# Designing a minibinder against a DUF309 protein

The target is a DUF309 domain-containing protein from Cyanobacteriota.

Target sequence: MSETMPQEFWQGVEQFNSGQFYACHDTLEALWIEASEPEKTLYQGILQIAVALYHLRNNNLRGAAILLGEGSNRLRRYPDTYGGINVDELLSQSAALLTILQQTGVNNISADELLQSQVLPIPRILLSQD

Starting binder sequence: MTKEEIVREGLAFIERHRGKKMADHYRRVGERDKDKFLRAFEGFLMINLLWDTPETKRFMRELAKQ

Folding the sequences together gives this model.
Amino acid sequence: MSETMPQEFWQGVEQFNSGQFYACHDTLEALWIEASEPEKTLYQGILQIAVALYHLRNNNLRGAAILLGEGSNRLRRYPDTYGGINVDELLSQSAALLTILQQTGVNNISADELLQSQVLPIPRILLSQD
Amino acid sequence: MTKEEIVREGLAFIERHRGKKMADHYRRVGERDKDKFLRAFEGFLMINLLWDTPETKRFMRELAKQ
Repeated sequence: MSETMPQEFWQGVEQFNSGQFYACHDTLEALWIEASEPEKTLYQGILQIAVALYHLRNNNLRGAAILLGEGSNRLRRYPDTYGGINVDELLSQSAALLTILQQTGVNNISADELLQSQVLPIPRILLSQD
Repeated sequence: MTKEEIVREGLAFIERHRGKKMADHYRRVGERDKDKFLRAFEGFLMINLLWDTPETKRFMRELAKQ
């Protein structure tokens, strides 16, 4: 399974999991532009979540929420595991984070406070073998 | 706008926001199929949160006509 995805996909996954969200965005956007389905929508979903996390770190909660929702919606089309990753877990984590961001907007809590307080469960991409 | 104009202006916009290397990726996609560029450019505006400015609202409206 993992052997069928391009090296750039796995580079993007590693960047995501190490918190290098803008780098993940760059890597997966380049891959997404030239990809065909069914991988094209997978790449878009993941990169949108990465960009959302970048914006969250930069105190753009509204942009983060929009991109989390859009990215998550794109990933709903896939089986629970696909492309060597646990898509269902990524979706679950992203949905949980989205709910928190929507509530945070009501409560006027800053992204910096949320990140430091460990209130925000930051999504990680799990390999399907896990 | 014509498709040709959207491609030309869209590529210039991408280059200003993401640089030449990224713009070259989009240019390559559209070399033989302008419609592929148009769909990629719409995606670019969405994933970079650039659809809701005066300039990009015009792009979004023109893309919708295609």

All structures here are computer models, and all effects on binding are predicted from them rather than measured.

## Design 1: p.Lys36Arg

Arginine replaces Lys36 in helix 3 of the binder, and the design ranks about level with the start. Both side chains are long and positively charged, and neither makes a steady contact with the target. The starting sequence remains the best design so far.

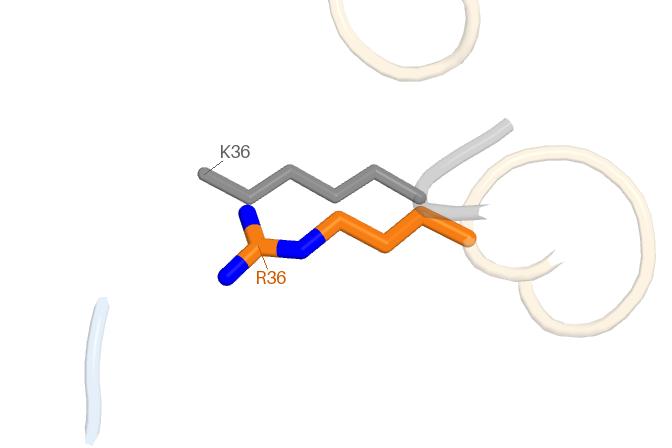
Close-up of p.Lys36Arg, with the old side chain gray and the new one orange; target residues, blue in close-ups, are too distant to be drawn here. Dashes in these pictures mark polar contacts in a single prediction; the discussion ignores those that don't recur across predictions.

## Design 2: p.Met46Glu

Changing Met46 in binder helix 3 to glutamate improves the modelled interface. Methionine only grazes target Leu67 and Glu70, whereas glutamate forms a salt bridge with target Arg74. The gain probably comes from exchanging a little-used hydrophobic side chain for one with a charged partner. Glu46 is carried forward.

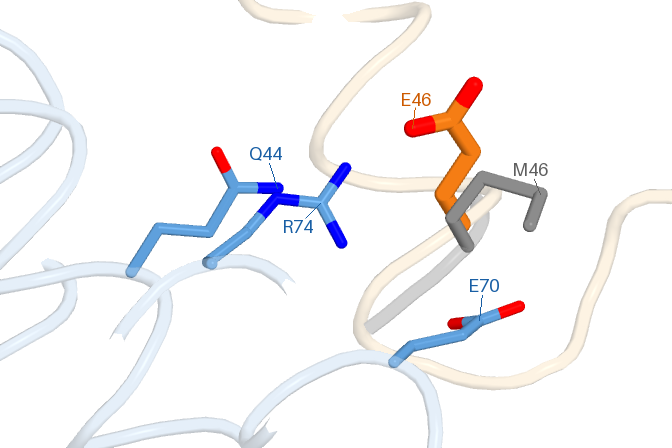
The p.Met46Glu change with target Gln44, Glu70 and Arg74.

## Design 3: p.His25Tyr

With tyrosine in place of His25 in binder helix 2, the design ranks lower than the best design so far. Either ring rests against target Ala30, and binder Arg18 gains packing against the target's own His25. These contacts do not explain the loss. The binder keeps its histidine.

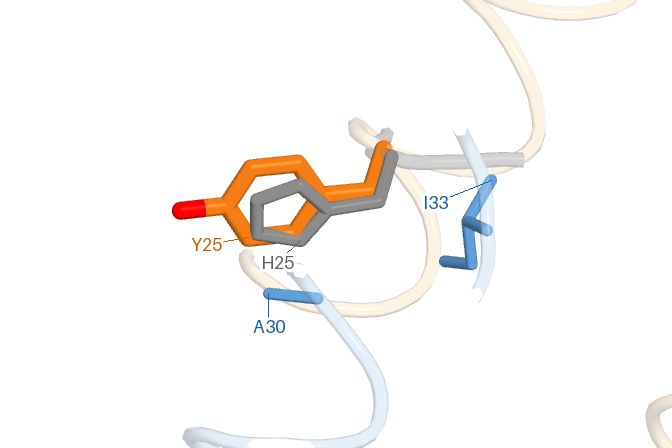
The p.His25Tyr change with target Ala30 and Ile33.

## Design 4: p.Arg18Gly

Replacing Arg18 in binder helix 1 with glycine gives a large predicted loss. The arginine forms hydrogen bonds with target Tyr22 and His25 and salt bridges with target Asp26 and Glu29. Its positive guanidinium group can donate hydrogen bonds in several directions, which suits this acidic patch. Glycine has no side chain to do that work and may also loosen the helix. The variant cannot be placed reliably on the target, and Arg18 stays.

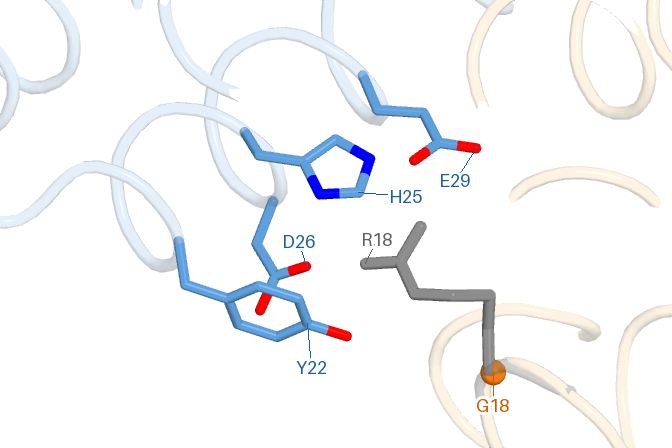
The p.Arg18Gly variant laid onto the earlier design's pose, with target Tyr22, His25, Asp26 and Glu29.

## Design 5: p.His25Tyr/p.Lys36Arg/p.Glu46Met

Tyrosine at binder position 25, arginine at 36 and a return to methionine at 46 are together expected to hurt. Beforehand, His25 lies against target Ala30, Lys36 brushes target Ile33 and Glu34, and Glu46 pairs with target Arg74. The new pose is uncertain, but methionine cannot form a salt bridge. The earlier single changes point to positions 25 and 46 as likely contributors, although their shares are unknown. None of the changes is kept.

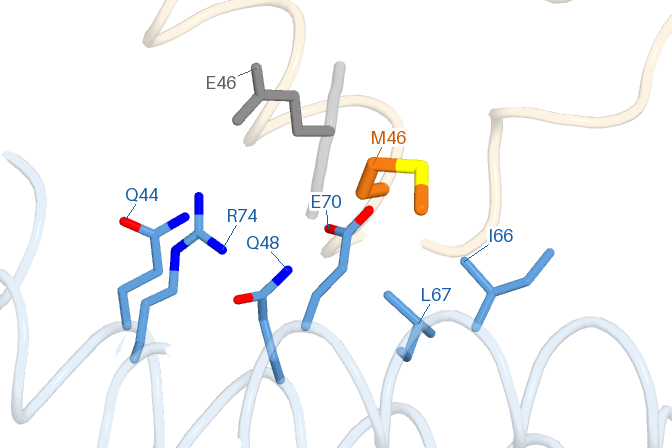
The p.Glu46Met change with target Gln44, Gln48, Ile66, Leu67, Glu70 and Arg74.

## Design 6: p.Arg18Asp

When binder Arg18 becomes aspartate, the predicted effect is negative. No dependable pose emerges, but a short acidic side chain cannot replace the salt bridges to target Asp26 and Glu29, and it may repel those residues. As with glycine, losing the arginine's contacts is the likely cause, though the contacts do not show why glycine fares worse. Arg18 is retained.

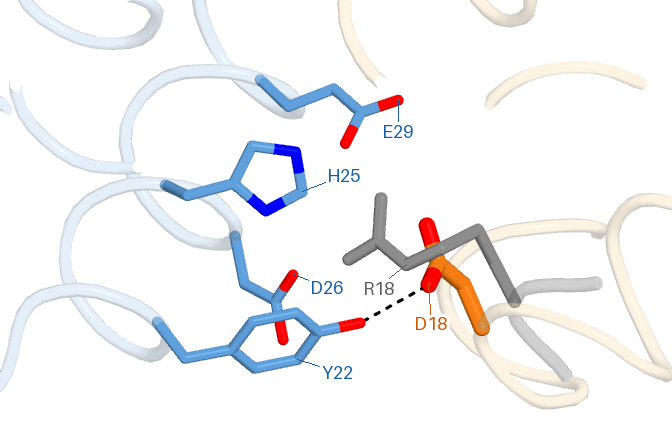
The p.Arg18Asp change with target Tyr22, His25, Asp26 and Glu29.

## Design 7: p.His25Arg/p.Lys36Arg/p.Arg39Glu

Arginines at binder positions 25 and 36, combined with glutamate at 39 in helix 3, leave the ranking essentially unchanged. Arg25 meets target Ala30 as histidine does. Position 36 gives up its light touch on target Ile33 and Glu34, position 39 has no steady partner with either charge, and binder Met22 loses its packing against target Asp26. These differences appear to be minor or to cancel, and design 2 remains the best design so far.

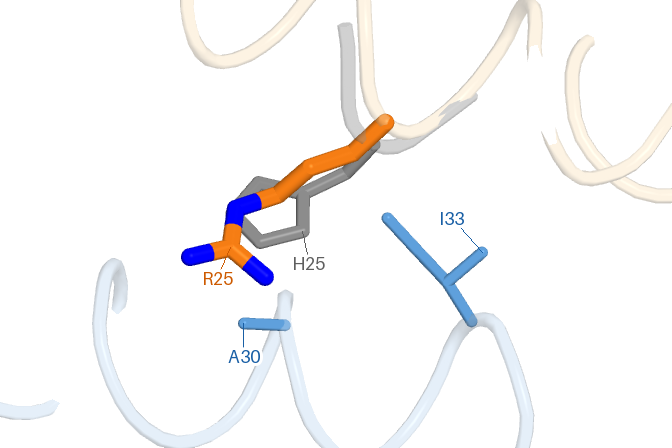
The p.His25Arg change with target Ala30 and Ile33.

## Design 8: p.Ala12Glu/p.Ala40Asn/p.Gly43Asp

Glutamate enters binder helix 1 at position 12, while asparagine and aspartate enter helix 3 at 40 and 43. The result is a large predicted gain.

Ala40 and Gly43 scarcely reach target Trp32, but both replacements pack against it. Asn40 also hydrogen-bonds to target Lys40 and to the backbone of target Ile33, a role suited to an amide that both donates and accepts. Asp43 lies against target Gln44 and forms a salt bridge with target Arg74. Nearby, binder Glu46 now packs against target Glu70, and binder Lys36 gains a hydrogen bond to the backbone of target Ala35, although it also sits near the like charge of target Lys40.

Position 12 has no steady target contact before or after. The helix 3 changes therefore offer the likelier explanation, but no change is tested alone. All three are carried forward with Glu46.

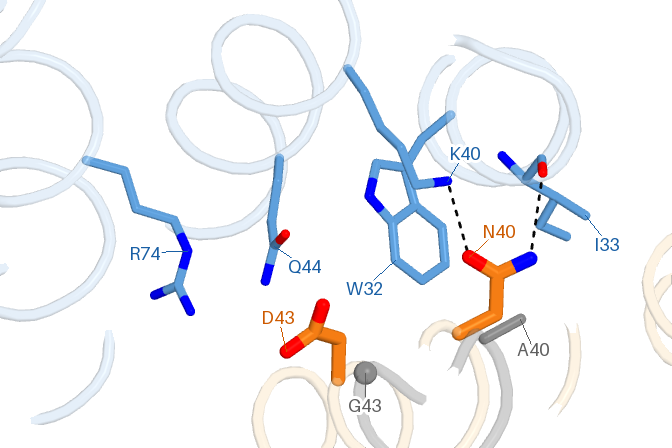
The p.Gly43Asp and p.Ala40Asn changes with target Trp32, Ile33, Lys40, Gln44 and Arg74.

## Design 9: p.His25Arg

Arginine replaces binder His25, this time alone, and the predicted effect is neutral. Histidine now touches target Ala30 and Ile33, while arginine keeps only Ala30, and binder Met22 again loses contact with target Asp26. Arginine's flexible aliphatic stem seems an adequate substitute for the ring, but it offers no advantage and is not adopted.

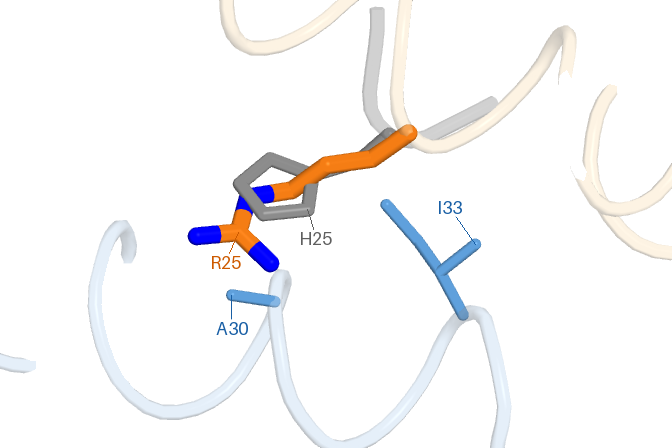
Close-up of p.His25Arg beside target Ala30 and Ile33.

## Design 10: p.Tyr26Leu/p.Phe44Arg/p.Leu49Trp

The binder takes leucine at 26 in helix 2, arginine at 44 in helix 3 and tryptophan at 49 in the following loop, and it ranks far lower. In the best design so far, Tyr26 hydrogen-bonds to target Glu29 and packs against Glu29, Trp32 and Ile33. Phe44 lightly touches target Glu29 and Trp32, and Leu49 nestles against target His55, Gly63, Ile66 and Leu67.

Tryptophan may be too bulky for the leucine's site, and losing two aromatic rings may disturb the binder's own packing. Without a trustworthy pose, these possibilities cannot be separated. All three changes are discarded.

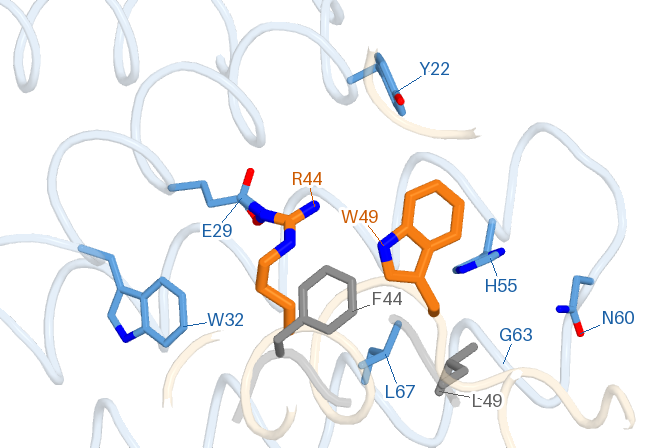
The p.Leu49Trp and p.Phe44Arg changes with target Tyr22, Glu29, Trp32, His55, Asn60, Gly63 and Leu67.

## Design 11: p.Arg28Lys

Exchanging Arg28 in binder helix 2 for lysine is expected neither to help nor to hurt. Arginine makes only marginal contact with target Glu34, whereas lysine forms a salt bridge with it. The cost of ordering a flexible side chain and shedding water may offset that attraction. Arg28 stays.

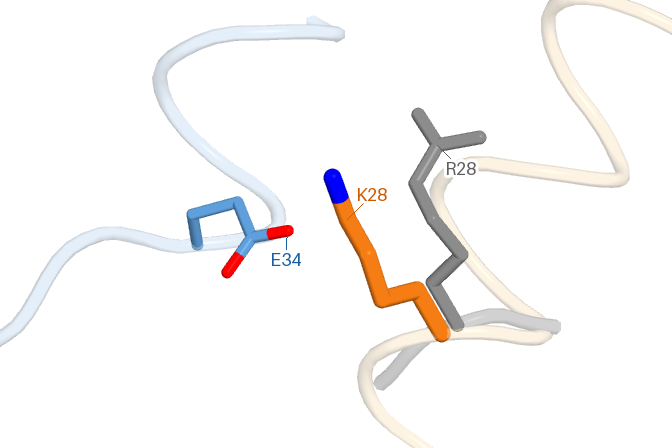
The p.Arg28Lys change with target Glu34.

## Design 12: p.Trp51Lys

Lysine replaces the binder's loop residue Trp51, with no appreciable predicted gain or loss. Tryptophan only skims target Ile66, and lysine finds no steady partner. Despite its size, the indole ring apparently adds little to this interface. Design 8 is still the best design so far.

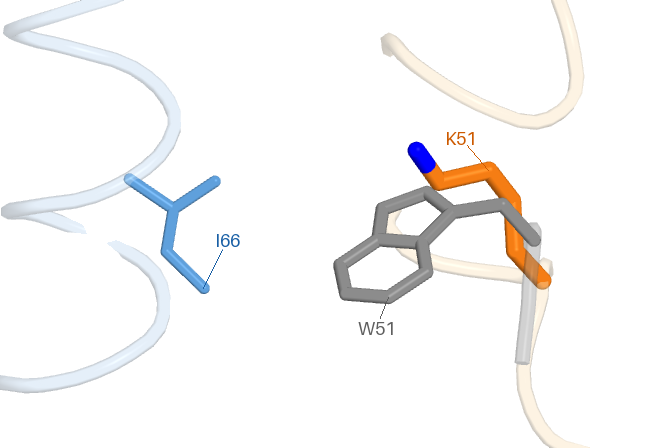
The p.Trp51Lys change with target Ile66.

## Design 13: p.Thr56Gly

With glycine in place of Thr56 in binder helix 4, the design ranks higher. Neither residue makes a steady target contact, and elsewhere binder Val29 loses its packing against target Glu34, so the contacts do not account for the gain. An indirect effect of glycine's greater backbone freedom is possible. Gly56 is carried forward.

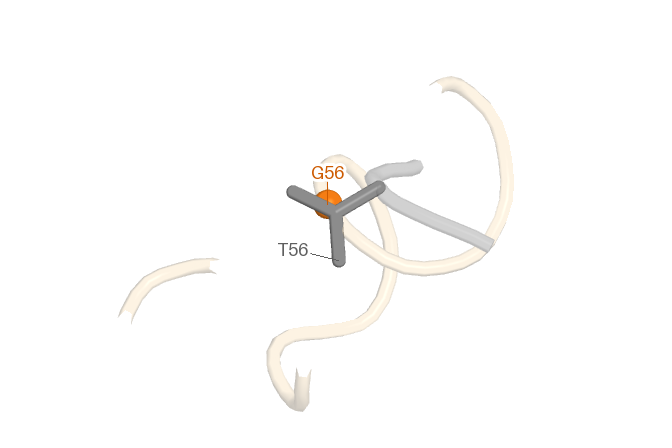
The p.Thr56Gly change, with no target residue near enough to be drawn.

## Design 14: p.Tyr26Ser

Shortening binder Tyr26 to serine leaves the design ranked about the same. The hydrogen bond to target Glu29 and the packing against target Glu29, Trp32 and Ile33 give way to a faint contact with Ile33. Binder Lys36 also loses its hydrogen bond to the backbone of target Glu34.

Neighbours in helix 2 may compensate: binder Met22 gains packing against target Ala30 and Ile33, and binder His25 gains a hydrogen bond to target Glu34. A residue with many contacts can thus be replaceable. With nothing gained overall, Tyr26 is kept.

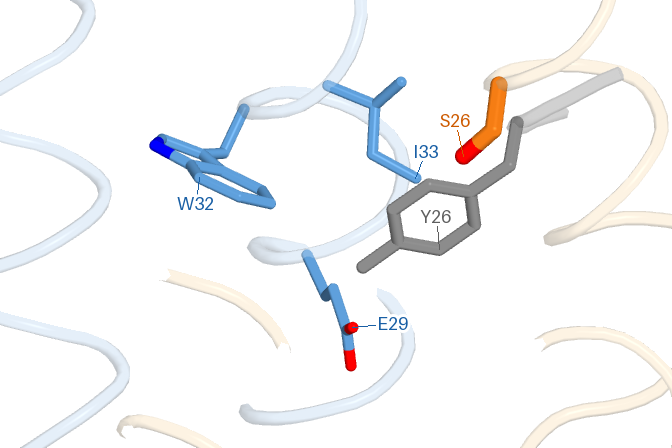
The p.Tyr26Ser change with target Glu29, Trp32 and Ile33.

## Design 15: p.Arg32Val/p.Asp43Glu/p.Phe44Asp

Valine goes into binder helix 2 at position 32, with glutamate at 43 and aspartate at 44 in helix 3. The modelled interface deteriorates sharply.

Val32 loses the arginine's salt bridge to target Glu34, although binder Arg28 picks one up. Glu43 preserves the contacts with target Trp32 and Arg74 and hydrogen-bonds to target Gln44. Asp44 puts a negative charge beside target Glu29, where there was a nonpolar ring. Packing is also lost between binder Arg18 and target His25, and between binder Ile47 and target Trp32. Repulsion at position 44 is a plausible contributor, but its effect is not isolated. The changes are dropped.

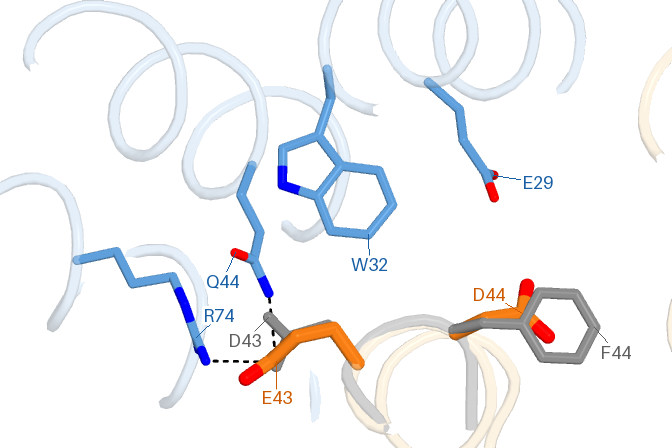
The p.Asp43Glu and p.Phe44Asp changes with target Glu29, Trp32, Gln44 and Arg74.

## Design 16: p.Arg18Tyr/p.His25Val/p.Leu49Val

Tyrosine at binder position 18, with valines at 25 and 49, has a strongly negative predicted effect. The variant's placement is too uncertain to give new contacts. Tyrosine lacks the charge that pairs Arg18 with target Asp26 and Glu29. Valine may also be too short to reproduce the packing of His25 against target Ala30 and Ile33, or of Leu49 against target His55, Gly63 and Leu67. The loss fits the earlier Arg18 replacements, though any of the three changes may contribute. None is retained.

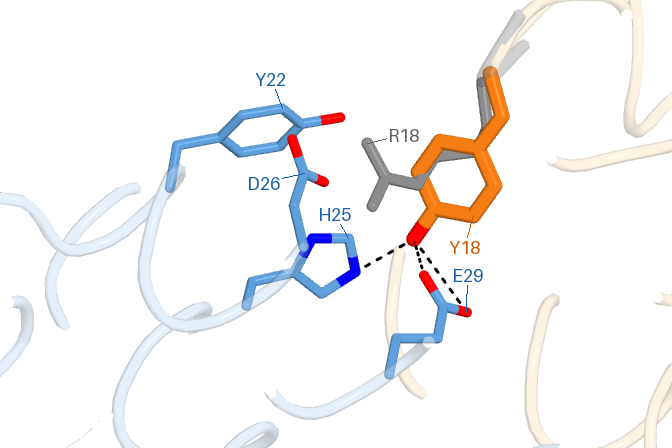
The p.Arg18Tyr change with target Tyr22, His25, Asp26 and Glu29.

## Design 17: p.His25Arg

Arginine replaces His25 in the binder that now carries Gly56, and the ranking holds steady. Contact with target Ala30 persists while that with target Ile33 disappears. Binder Val29 gains packing against target Glu34, and binder Met22 loses it against target Asp26. The exchange again looks roughly even, and His25 stays.

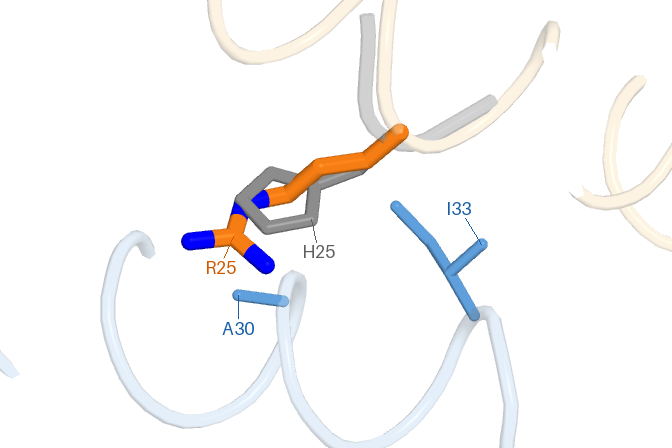
Target Ala30 and Ile33 beside the p.His25Arg change.

## Design 18: p.Arg18Leu/p.Asp43Leu/p.Phe44Leu

Placing leucine at binder positions 18, 43 and 44 is expected to hurt greatly. Leucine can reproduce neither the salt bridges from Arg18 to target Asp26 and Glu29 nor the one from Asp43 to target Arg74. The Phe44 ring, in slight contact with target Glu29 and Trp32, is removed too. No reliable pose is found, but losing charge pairing at two sites is a reasonable explanation. The changes are not kept.

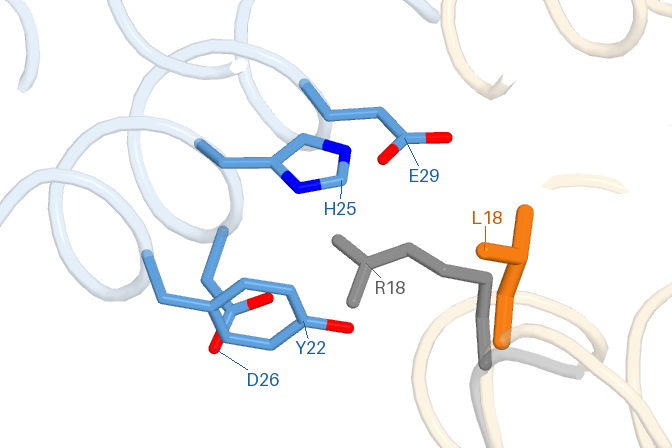
The p.Arg18Leu change, with the variant laid onto the earlier design's pose beside target Tyr22, His25, Asp26 and Glu29.

## What the predictions favor

The best design overall is design 13, which ranks far higher than the start and carries p.Ala12Glu/p.Ala40Asn/p.Gly43Asp/p.Met46Glu/p.Thr56Gly.

Final binder sequence: MTKEEIVREGLEFIERHRGKKMADHYRRVGERDKDKFLRNFEDFLEINLLWDTPEGKRFMRELAKQ

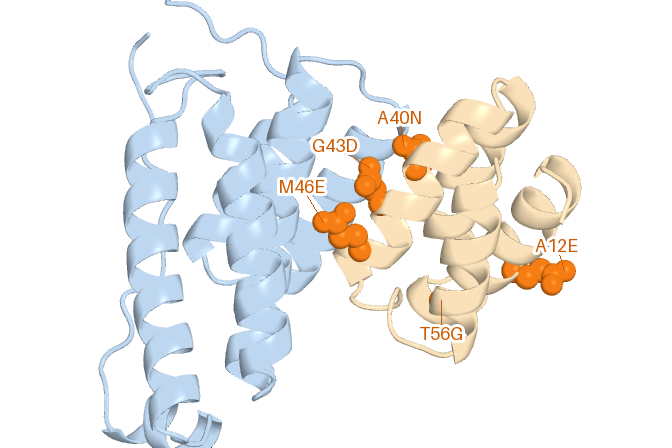
The final complex, with the target pale blue, the binder pale orange and the side chains that differ from the start shown as orange spheres.

The predictions favor a binder that complements two oppositely charged sites. Arginine at binder position 18 serves the target patch formed by Tyr22, His25, Asp26 and Glu29, while acidic side chains at 43 and 46 pair with target Arg74. A small amide at binder position 40 reaches target Trp32, Ile33 and Lys40. Single changes support Arg18 and Glu46, whereas Asn40 and Asp43 are supported as a group with Glu12. Gly56 is favored for reasons the contacts do not reveal.

Hydrophobic packing completes the modelled interface. Binder Ile47 sits against target Trp32, Gln44, Leu47 and Gln48, binder Leu49 against target His55, Gly63 and Leu67, and binder Met22 and Val29 along the target helix bearing Glu29 and Ile33. None of these four binder residues is varied alone. The binder tolerates arginine at 25 or 36, serine at 26, and lysine at 28 or 51.

The predictions argue against replacing binder Arg18, returning to methionine at 46 or putting tyrosine at 25. On the weaker evidence of combined changes, they also favor keeping Phe44 and Leu49, and avoiding an acidic side chain next to target Glu29.